Target, a phage-associated protein from Neisseriaceae (possibly one domain of it): MSGLIRVYVVQSLNSGDFLCPYEGDVGFTPYLYRAGFFYNYEEAVETALEEIGQNFHVFGFWADQDKQVN
Binder, the starting nanobody: QVQLVESGGGLVQAGGSLRLSCAASGFIFSDTAMGWYRQAPGKEREFVAAIEWSGGSTYYADSVKGRFTISRDNAKNTVYLQMNSLKPEDTAVYYCAVTSLFRIGSTKSALYWGQGTQVTVSS

Folding the sequences together gives this model.
Amino acid sequence: MSGLIRVYVVQSLNSGDFLCPYEGDVGFTPYLYRAGFFYNYEEAVETALEEIGQNFHVFGFWADQDKQVN
Amino acid sequence: QVQLVESGGGLVQAGGSLRLSCAASGFIFSDTAMGWYRQAPGKEREFVAAIEWSGGSTYYADSVKGRFTISRDNAKNTVYLQMNSLKPEDTAVYYCAVTSLFRIGSTKSALYWGQGTQVTVSS
Repeated sequence: MSGLIRVYVVQSLNSGDFLCPYEGDVGFTPYLYRAGFFYNYEEAVETALEEIGQNFHVFGFWADQDKQVN
Repeated sequence: QVQLVESGGGLVQAGGSLRLSCAASGFIFSDTAMGWYRQAPGKEREFVAAIEWSGGSTYYADSVKGRFTISRDNAKNTVYLQMNSLKPEDTAVYYCAVTSLFRIGSTKSALYWGQGTQVTVSS
């Protein structure tokens, strides 16, 4: 089913880097297009607190939920 | 909407094998994982195994490494859990899930859950 869903990206305000998936856990990237999506605001905040501390921002926006193909 | 259809649970003797299947219908984001969790009576749901939708990386709880194997069939949007050398401690309801790639073993990252299938391992 095509449509838009709400997603979240986390940026560290200490470094400017974004959280991204890394080997089943959390990494950092300077590039927004490589930032990972959280699909749950609470997960985004909890992860940010654990990985960054207090100095972060969570960006919410709409993304296409269509399946990515190979 | 995404639905998860589980199959393959049942009763098996210790040392035996079962293969669980989980077929996903609907659209799946390429930046997710599919996996298995389990919940024994009186315990919290715990991670068993996961495989990334893209890239094929696999993850296992320590308690099942070497005994369980997760695999996938992209053409069928299906994930399999081959369970070998089963122990009574493996008795649980097994749940299929689709999760974000963050904290793959976390239940909080789950986007969709299956209904669960009972696996019972007798001595």

Residues are numbered sequentially along each chain as shown, not by an antibody scheme. No experimental measurements enter here: structures and binding effects alike are computational predictions.

The site on the target combines a greasy patch (L19, C20, P21, V26, G36, F37, F38), an acidic helix (E43, E46, E50) and a mixed edge around I5, Y39 and Q65. In the starting model, the binder's CDR3 covers the first two. F102 sits in the greasy patch, L101 rests on P21, I104 pairs backbone to backbone with G24, S100 hydrogen-bonds to E43, and R103 and K108 form salt bridges with E50 and E46. From CDR1, F29, D31 and T32 meet Y39. Each mutant below is compared with the working design, the best found up to that point.

### Mutant 1: F27R, R103H

Binder F27 only grazes the target's Q65, D66 and K67, while R103 holds its salt bridge with E50. In the computational model, does the double swap F27R and R103H tighten or loosen the complex?

Result: It tightens the complex greatly, by prediction, and both swaps enter the working design. H103 gives up the salt bridge but packs on V26 and T47, and its backbone bonds to that of G24. R27 still only grazes Q65. The broader contact at H103 is a likely reason, though the swaps are not separated.

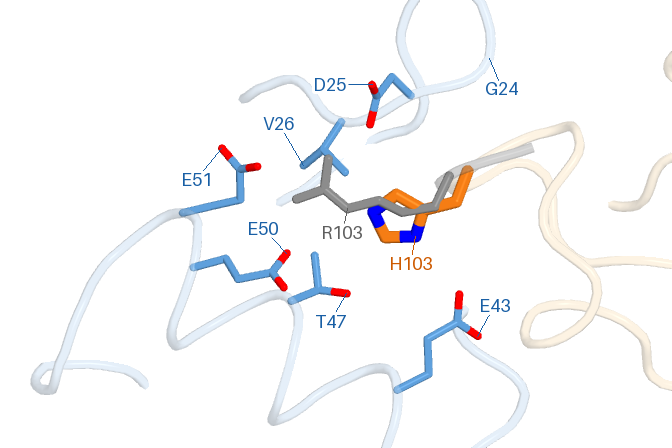
Close-up of R103H near G24, V26, E43, T47 and E50 of the target, with the old side chain gray, the new one orange and the target's residues blue. Dashes in these pictures mark polar contacts in a single prediction; only those that persist from model to model count as bonds in the text.

### Mutant 2: R27N, H103D

R27 grazes Q65; H103 packs on V26 and T47 and pairs with G24. Do R27N and H103D together bring about stronger binding than that of the working design?

Result: No, predicted binding weakens severely, and the working design stands. The model finds no dependable placement for the mutant, so there are no new contacts to read. One plausible reason is charge: D103 would bring a negative side chain towards the target's acidic helix.

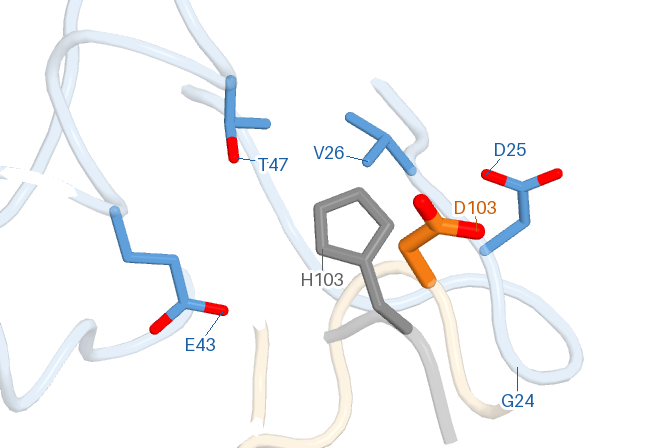
Close-up of H103D near G24, V26, E43 and T47 of the target.

### Mutant 3: I28A, L101W

I28 lightly touches Q65, and L101 packs on P21. Does the mutant carrying I28A and L101W enhance binding to the target?

Result: No, it is predicted to reduce binding severely, so neither swap is kept. Again the binder has no trustworthy modelled position. Tryptophan is much bulkier than leucine and may not fit beside P21, but I28A could share the blame.

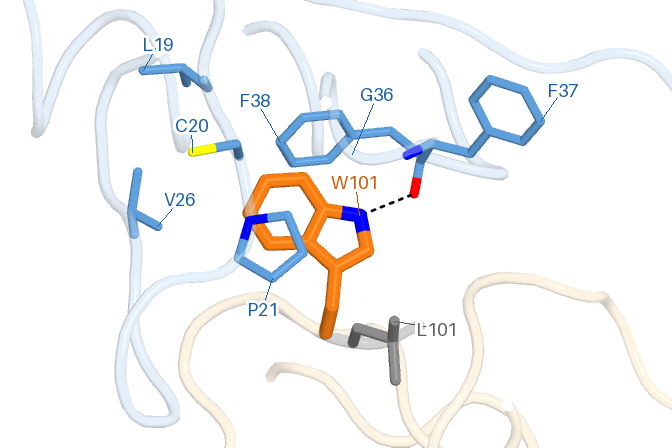
Close-up of L101W near L19, P21, V26, F37 and F38 of the target.

### Mutant 4: S30R, F102W

S30 grazes Q65 and D66, while F102 fills the greasy patch from L19 to F38. Do S30R and F102W tighten or loosen the modelled complex?

Result: They loosen it greatly, by prediction, and the working design is unchanged. W102 keeps every contact of F102, adds E43 and hydrogen-bonds to the backbone of F37. R30 packs on F37 and bonds to the backbone of A35. Yet the whole pose shifts, and H103 loses its pairing with G24. Perhaps tryptophan is too large to sit here without displacing the binder.

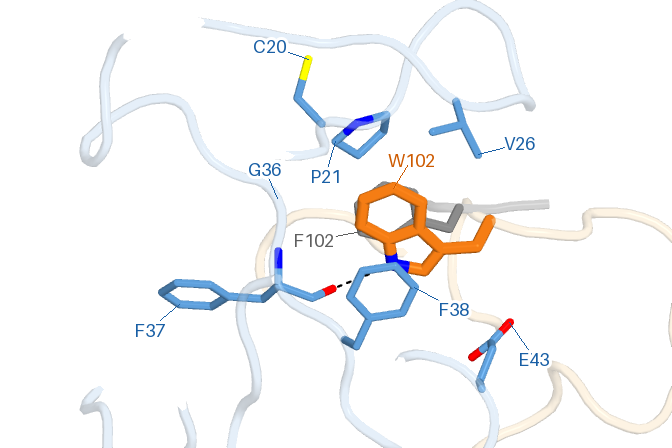
Close-up of F102W near P21, V26, G36, F37, F38 and E43 of the target.

### Mutant 5: S100Q, H103M

S100 packs on Y39, and H103 has its contacts with G24, V26 and T47. Does combining S100Q with H103M give stronger binding than the working design?

Result: No, binding is predicted to weaken severely, and both swaps are dropped. The model cannot settle on a placement, so no contacts explain the loss or assign it to one swap.

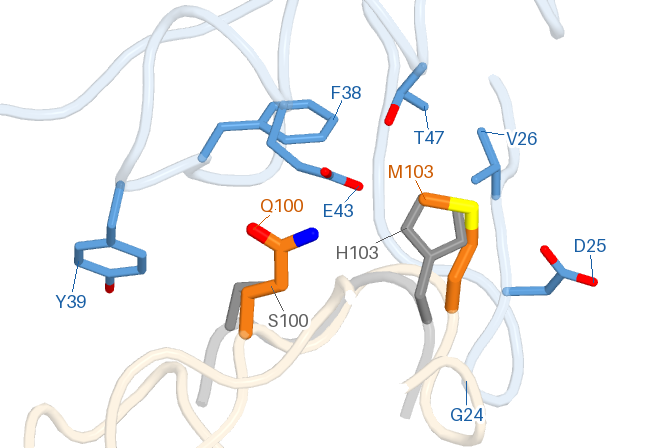
Close-up of H103M and S100Q near G24, V26, Y39, E43 and T47 of the target.

### Mutant 6: F29Y, D31I

F29 packs on I5 and Q65, and the backbone of D31 hydrogen-bonds to Y39. Does the F29Y and D31I mutant enhance binding to the target?

Result: No, it is predicted to reduce binding greatly; the working design stays. On paper the contacts improve: Y29 adds a hydrogen bond to Q65, and I31 packs on F37 and V69 while keeping the backbone bond. The contacts do not explain the loss.

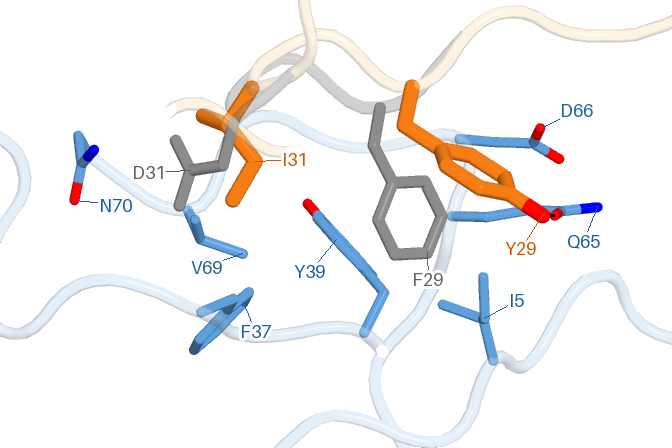
Close-up of F29Y and D31I near I5, F37, Y39, Q65 and V69 of the target.

### Mutant 7: S30I

S30 lies at the edge of the interface, grazing Q65 and D66. Does S30I alone tighten or loosen the complex in the model?

Result: It loosens the complex, a plain predicted loss, and S30 remains. I30 merely grazes Q65 and K67. A bulky greasy side chain probably gains little among such polar neighbours.

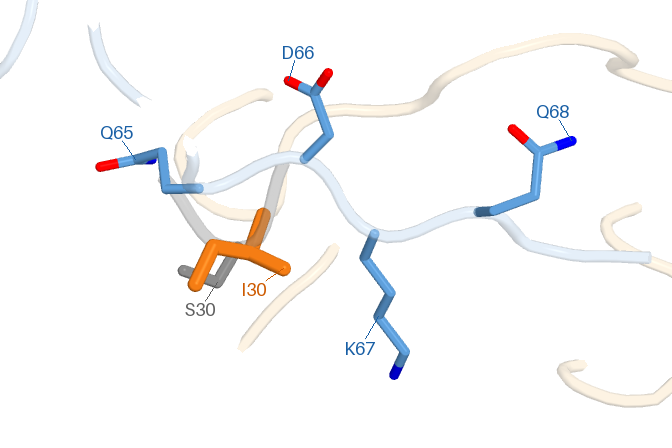
Close-up of S30I near Q65, D66, K67 and Q68 of the target.

### Mutant 8: F29L, F102H

F29 packs on I5 and Q65, and F102 fills the greasy patch. Does pairing F29L with F102H bring about stronger binding than that of the working design?

Result: No, binding is predicted to weaken greatly, and neither swap is carried forward. L29 keeps I5 and Q65 and adds Y39, whereas H102 loses L19 and F37. Histidine is more polar than phenylalanine, which probably suits a greasy patch poorly, though the pair is not separated.

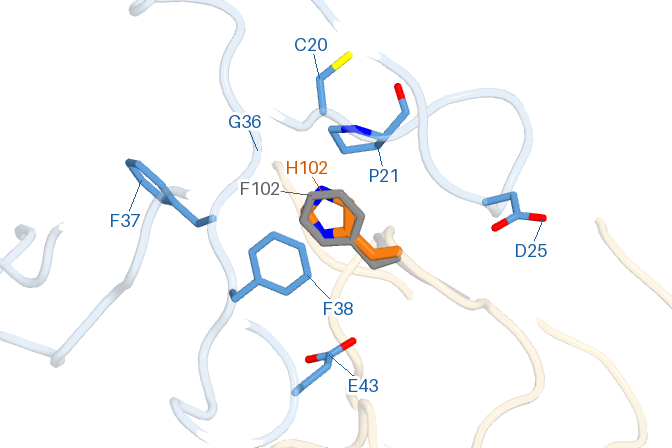
Close-up of F102H near C20, P21, G36, F37 and F38 of the target.

### Mutant 9: L101Y

L101 packs on P21. Does L101Y, made alone, enhance binding to the target?

Result: No, it is predicted to reduce binding severely, and L101 stays. The binder loses any dependable modelled position. With no other swap present, the loss belongs to this one; tyrosine's larger, more polar side chain may be a poor match for the spot.

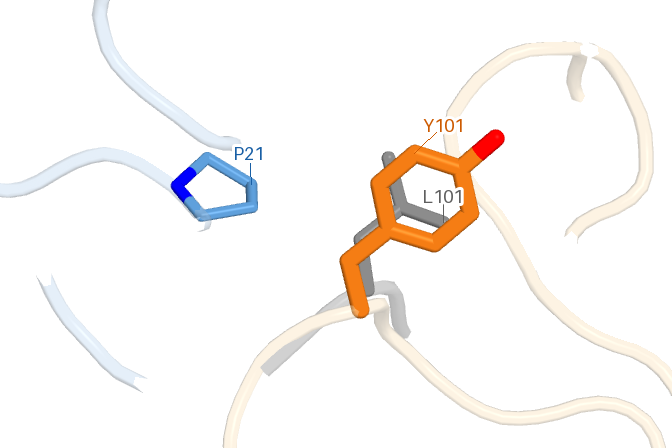
Close-up of L101Y near P21 of the target.

### Mutant 10: S30I, F102Y

S30 grazes Q65 and D66; F102 occupies the greasy patch. Do S30I and F102Y together tighten or loosen the modelled complex?

Result: They loosen it, a plain predicted loss, and the working design stands. I30 now packs on K67. Y102 hydrogen-bonds to the backbone of G36 but loses L19 and F37, and S100 no longer packs on Y39. Since S30I alone was already unfavourable, the share due to F102Y stays unclear.

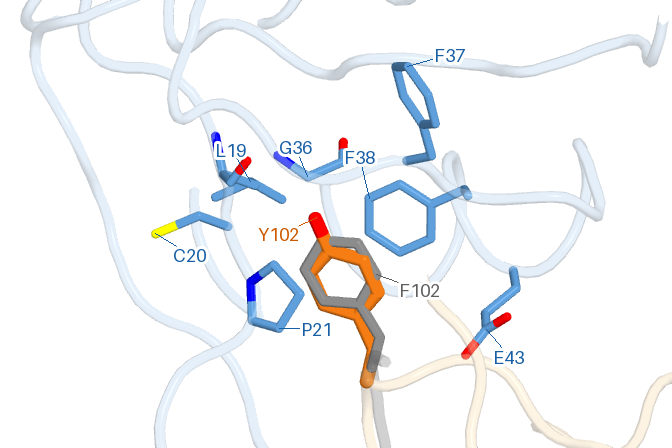
Close-up of F102Y near L19, P21, G36, F37 and F38 of the target.

### Mutant 11: S109Y

S109 just brushes E43 on the target's acidic helix. Does S109Y bring about stronger binding than that of the working design?

Result: Yes, stronger binding is predicted, and Y109 joins the working design. It packs on E43 and E46 and hydrogen-bonds to E46. Nearby, H103 now packs on E43 but loses its pairing with G24, and D31 loses its backbone bond to Y39. Tyrosine's size and hydroxyl probably repay those losses.

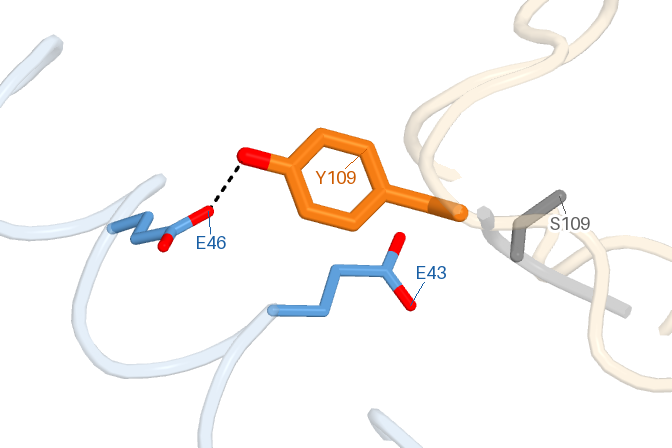
Close-up of S109Y near E43 and E46 of the target.

### Mutant 12: S30Y, Y109R

S30 has no steady contact, while Y109 packs on E43 and E46 and bonds to E46. Does the mutant with S30Y and Y109R enhance binding to the target?

Result: No, it is predicted to reduce binding, and Y109 is retained. R109 forms salt bridges with E46 and E50, and Y30 packs on Q68. But K108 loses its salt bridge with E46, and H103 its hydrogen bond to E43. The new positive charge may compete with K108 for the same acid.

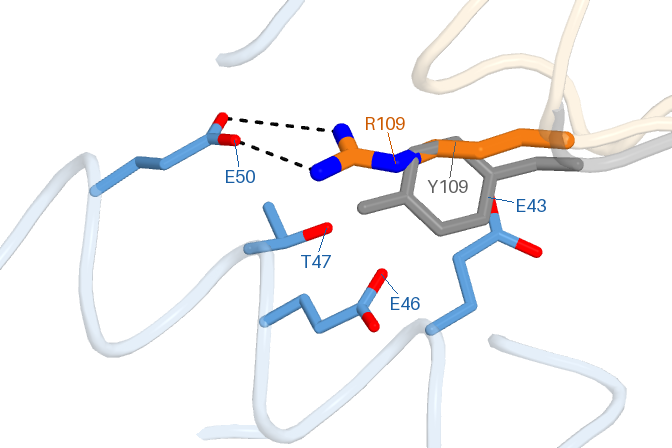
Close-up of Y109R near E43, E46, T47 and E50 of the target.

### Mutant 13: R27A, S30A

In the current model R27 packs on Q68 and hydrogen-bonds to it; S30 has no steady contact. Do R27A and S30A tighten or loosen the complex?

Result: Neither; the predicted strength is about the same, and the working design keeps R27 and S30. A27 only grazes Q65 and Q68, while Y59 gains a hydrogen bond to the backbone of G24. The polar contacts of R27 seem to contribute little overall.

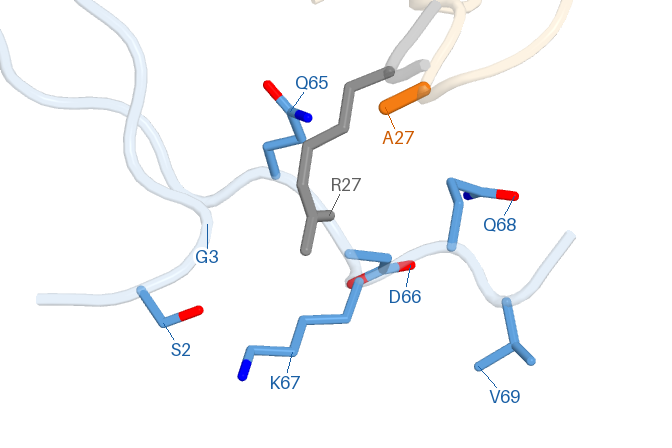
Close-up of R27A near G3, Q65, D66, K67 and Q68 of the target.

### Mutant 14: F29L, D31E

F29 packs on I5, Y39 and Q65, and D31 grazes F37 and Y39. Does F29L with D31E give stronger binding than the working design?

Result: Yes, stronger binding is predicted, and both swaps are carried forward. L29 keeps I5 and Y39 but releases Q65. E31 packs on Y39 and its backbone bonds to it. Glutamate's extra length may help it cover Y39, though the two swaps are not isolated.

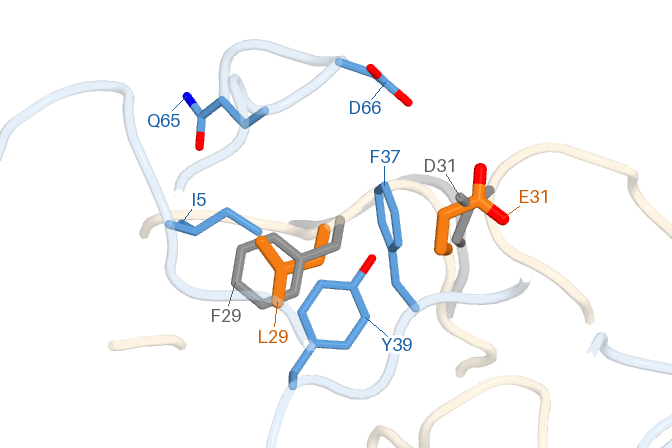
Close-up of F29L and D31E near I5, F37, Y39 and Q65 of the target.

### Mutant 15: S30R

S30 grazes Y39. Does S30R alone enhance binding to the target?

Result: No, predicted binding is essentially unaltered, so S30 stays. R30 gains a salt bridge with D66, hydrogen bonds involving D64 and Q65, and packing on V69. Charged groups give up contact with water to make such bonds, which may cancel the benefit.

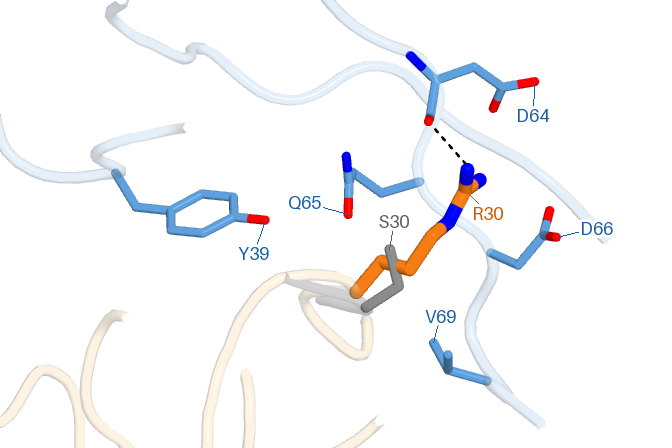
Close-up of S30R near Y39, D64, Q65, D66 and V69 of the target.

### Mutant 16: I28V, T32L

I28 grazes Q65 and V69, and T32 packs on Y39. Do I28V and T32L tighten or loosen the modelled complex?

Result: They loosen it, a plain predicted loss, and neither is kept. V28 has no steady contact, L32 still packs on Y39, and E31 loses its backbone bond to Y39. That lost bond is at best a partial explanation, since mutant 11 improved despite losing the same bond.

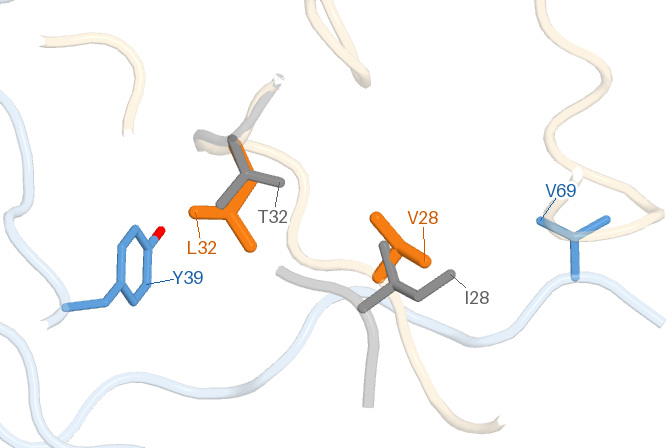
Close-up of T32L and I28V near Y39 and V69 of the target.

### Mutant 17: G26Y, Y109H

G26 has no steady contact, and Y109 packs on E43 and E46 with a hydrogen bond to E46. Does the pair G26Y and Y109H bring about stronger binding than that of the working design?

Result: No, binding is predicted to weaken, and the working design stands. Y26 touches nothing steadily. H109 keeps the bond to E46 but packs only on E43, and E31 stops packing on Y39. Histidine's smaller ring probably covers less of the helix, though G26Y may also contribute.

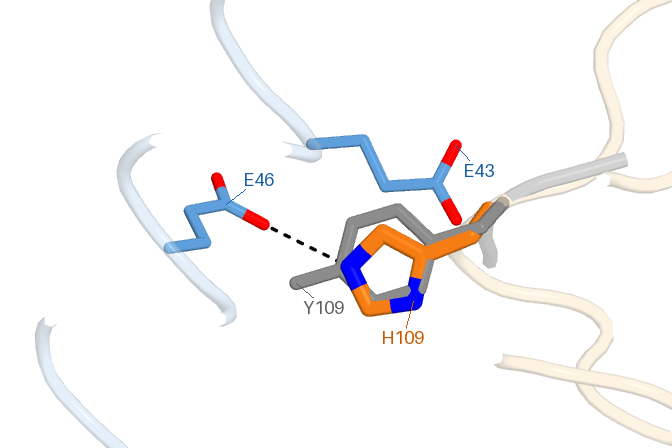
Close-up of Y109H near E43 and E46 of the target.

### What this target wants from a binder

The best design is the one reached at mutant 14, carrying F27R, F29L, D31E, R103H and S109Y, and it is predicted to bind far more strongly than the start: QVQLVESGGGLVQAGGSLRLSCAASGRILSETAMGWYRQAPGKEREFVAAIEWSGGSTYYADSVKGRFTISRDNAKNTVYLQMNSLKPEDTAVYYCAVTSLFHIGSTKYALYWGQGTQVTVSS

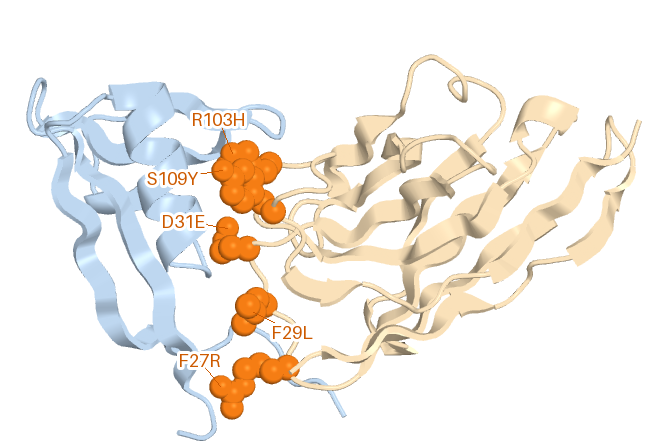
The whole final complex, with the target pale blue, the binder pale orange and the side chains that differ from the start shown as orange spheres.

The predictions favor a binder whose CDR3 carries the interface. Position 102 wants phenylalanine in the greasy patch: tryptophan, histidine and tyrosine all came out weaker, though always beside another swap. Position 101 wants leucine against P21; tyrosine alone was severely unfavourable, and tryptophan fared no better in company.

Facing the acidic helix, position 109 favors tyrosine, which alone improved on serine. Arginine and histidine there came out weaker, each in a pair. Position 103 favors histidine over arginine, aspartate or methionine, again only from paired swaps. K108 was never varied, but its salt bridge with E46 seems worth preserving.

In CDR1, leucine at 29 with glutamate at 31 is favored as a pair over the original phenylalanine and aspartate. Position 30 offers little: isoleucine alone hurts, and arginine adds contacts without predicted gain. R27 can apparently become alanine, alongside S30A, at no clear cost.

What to avoid, then, is excess bulk beside P21, polar replacements in the greasy patch and added negative charge near the helix. Nor should contacts simply be counted: several mutants gained them and were still predicted to bind less well.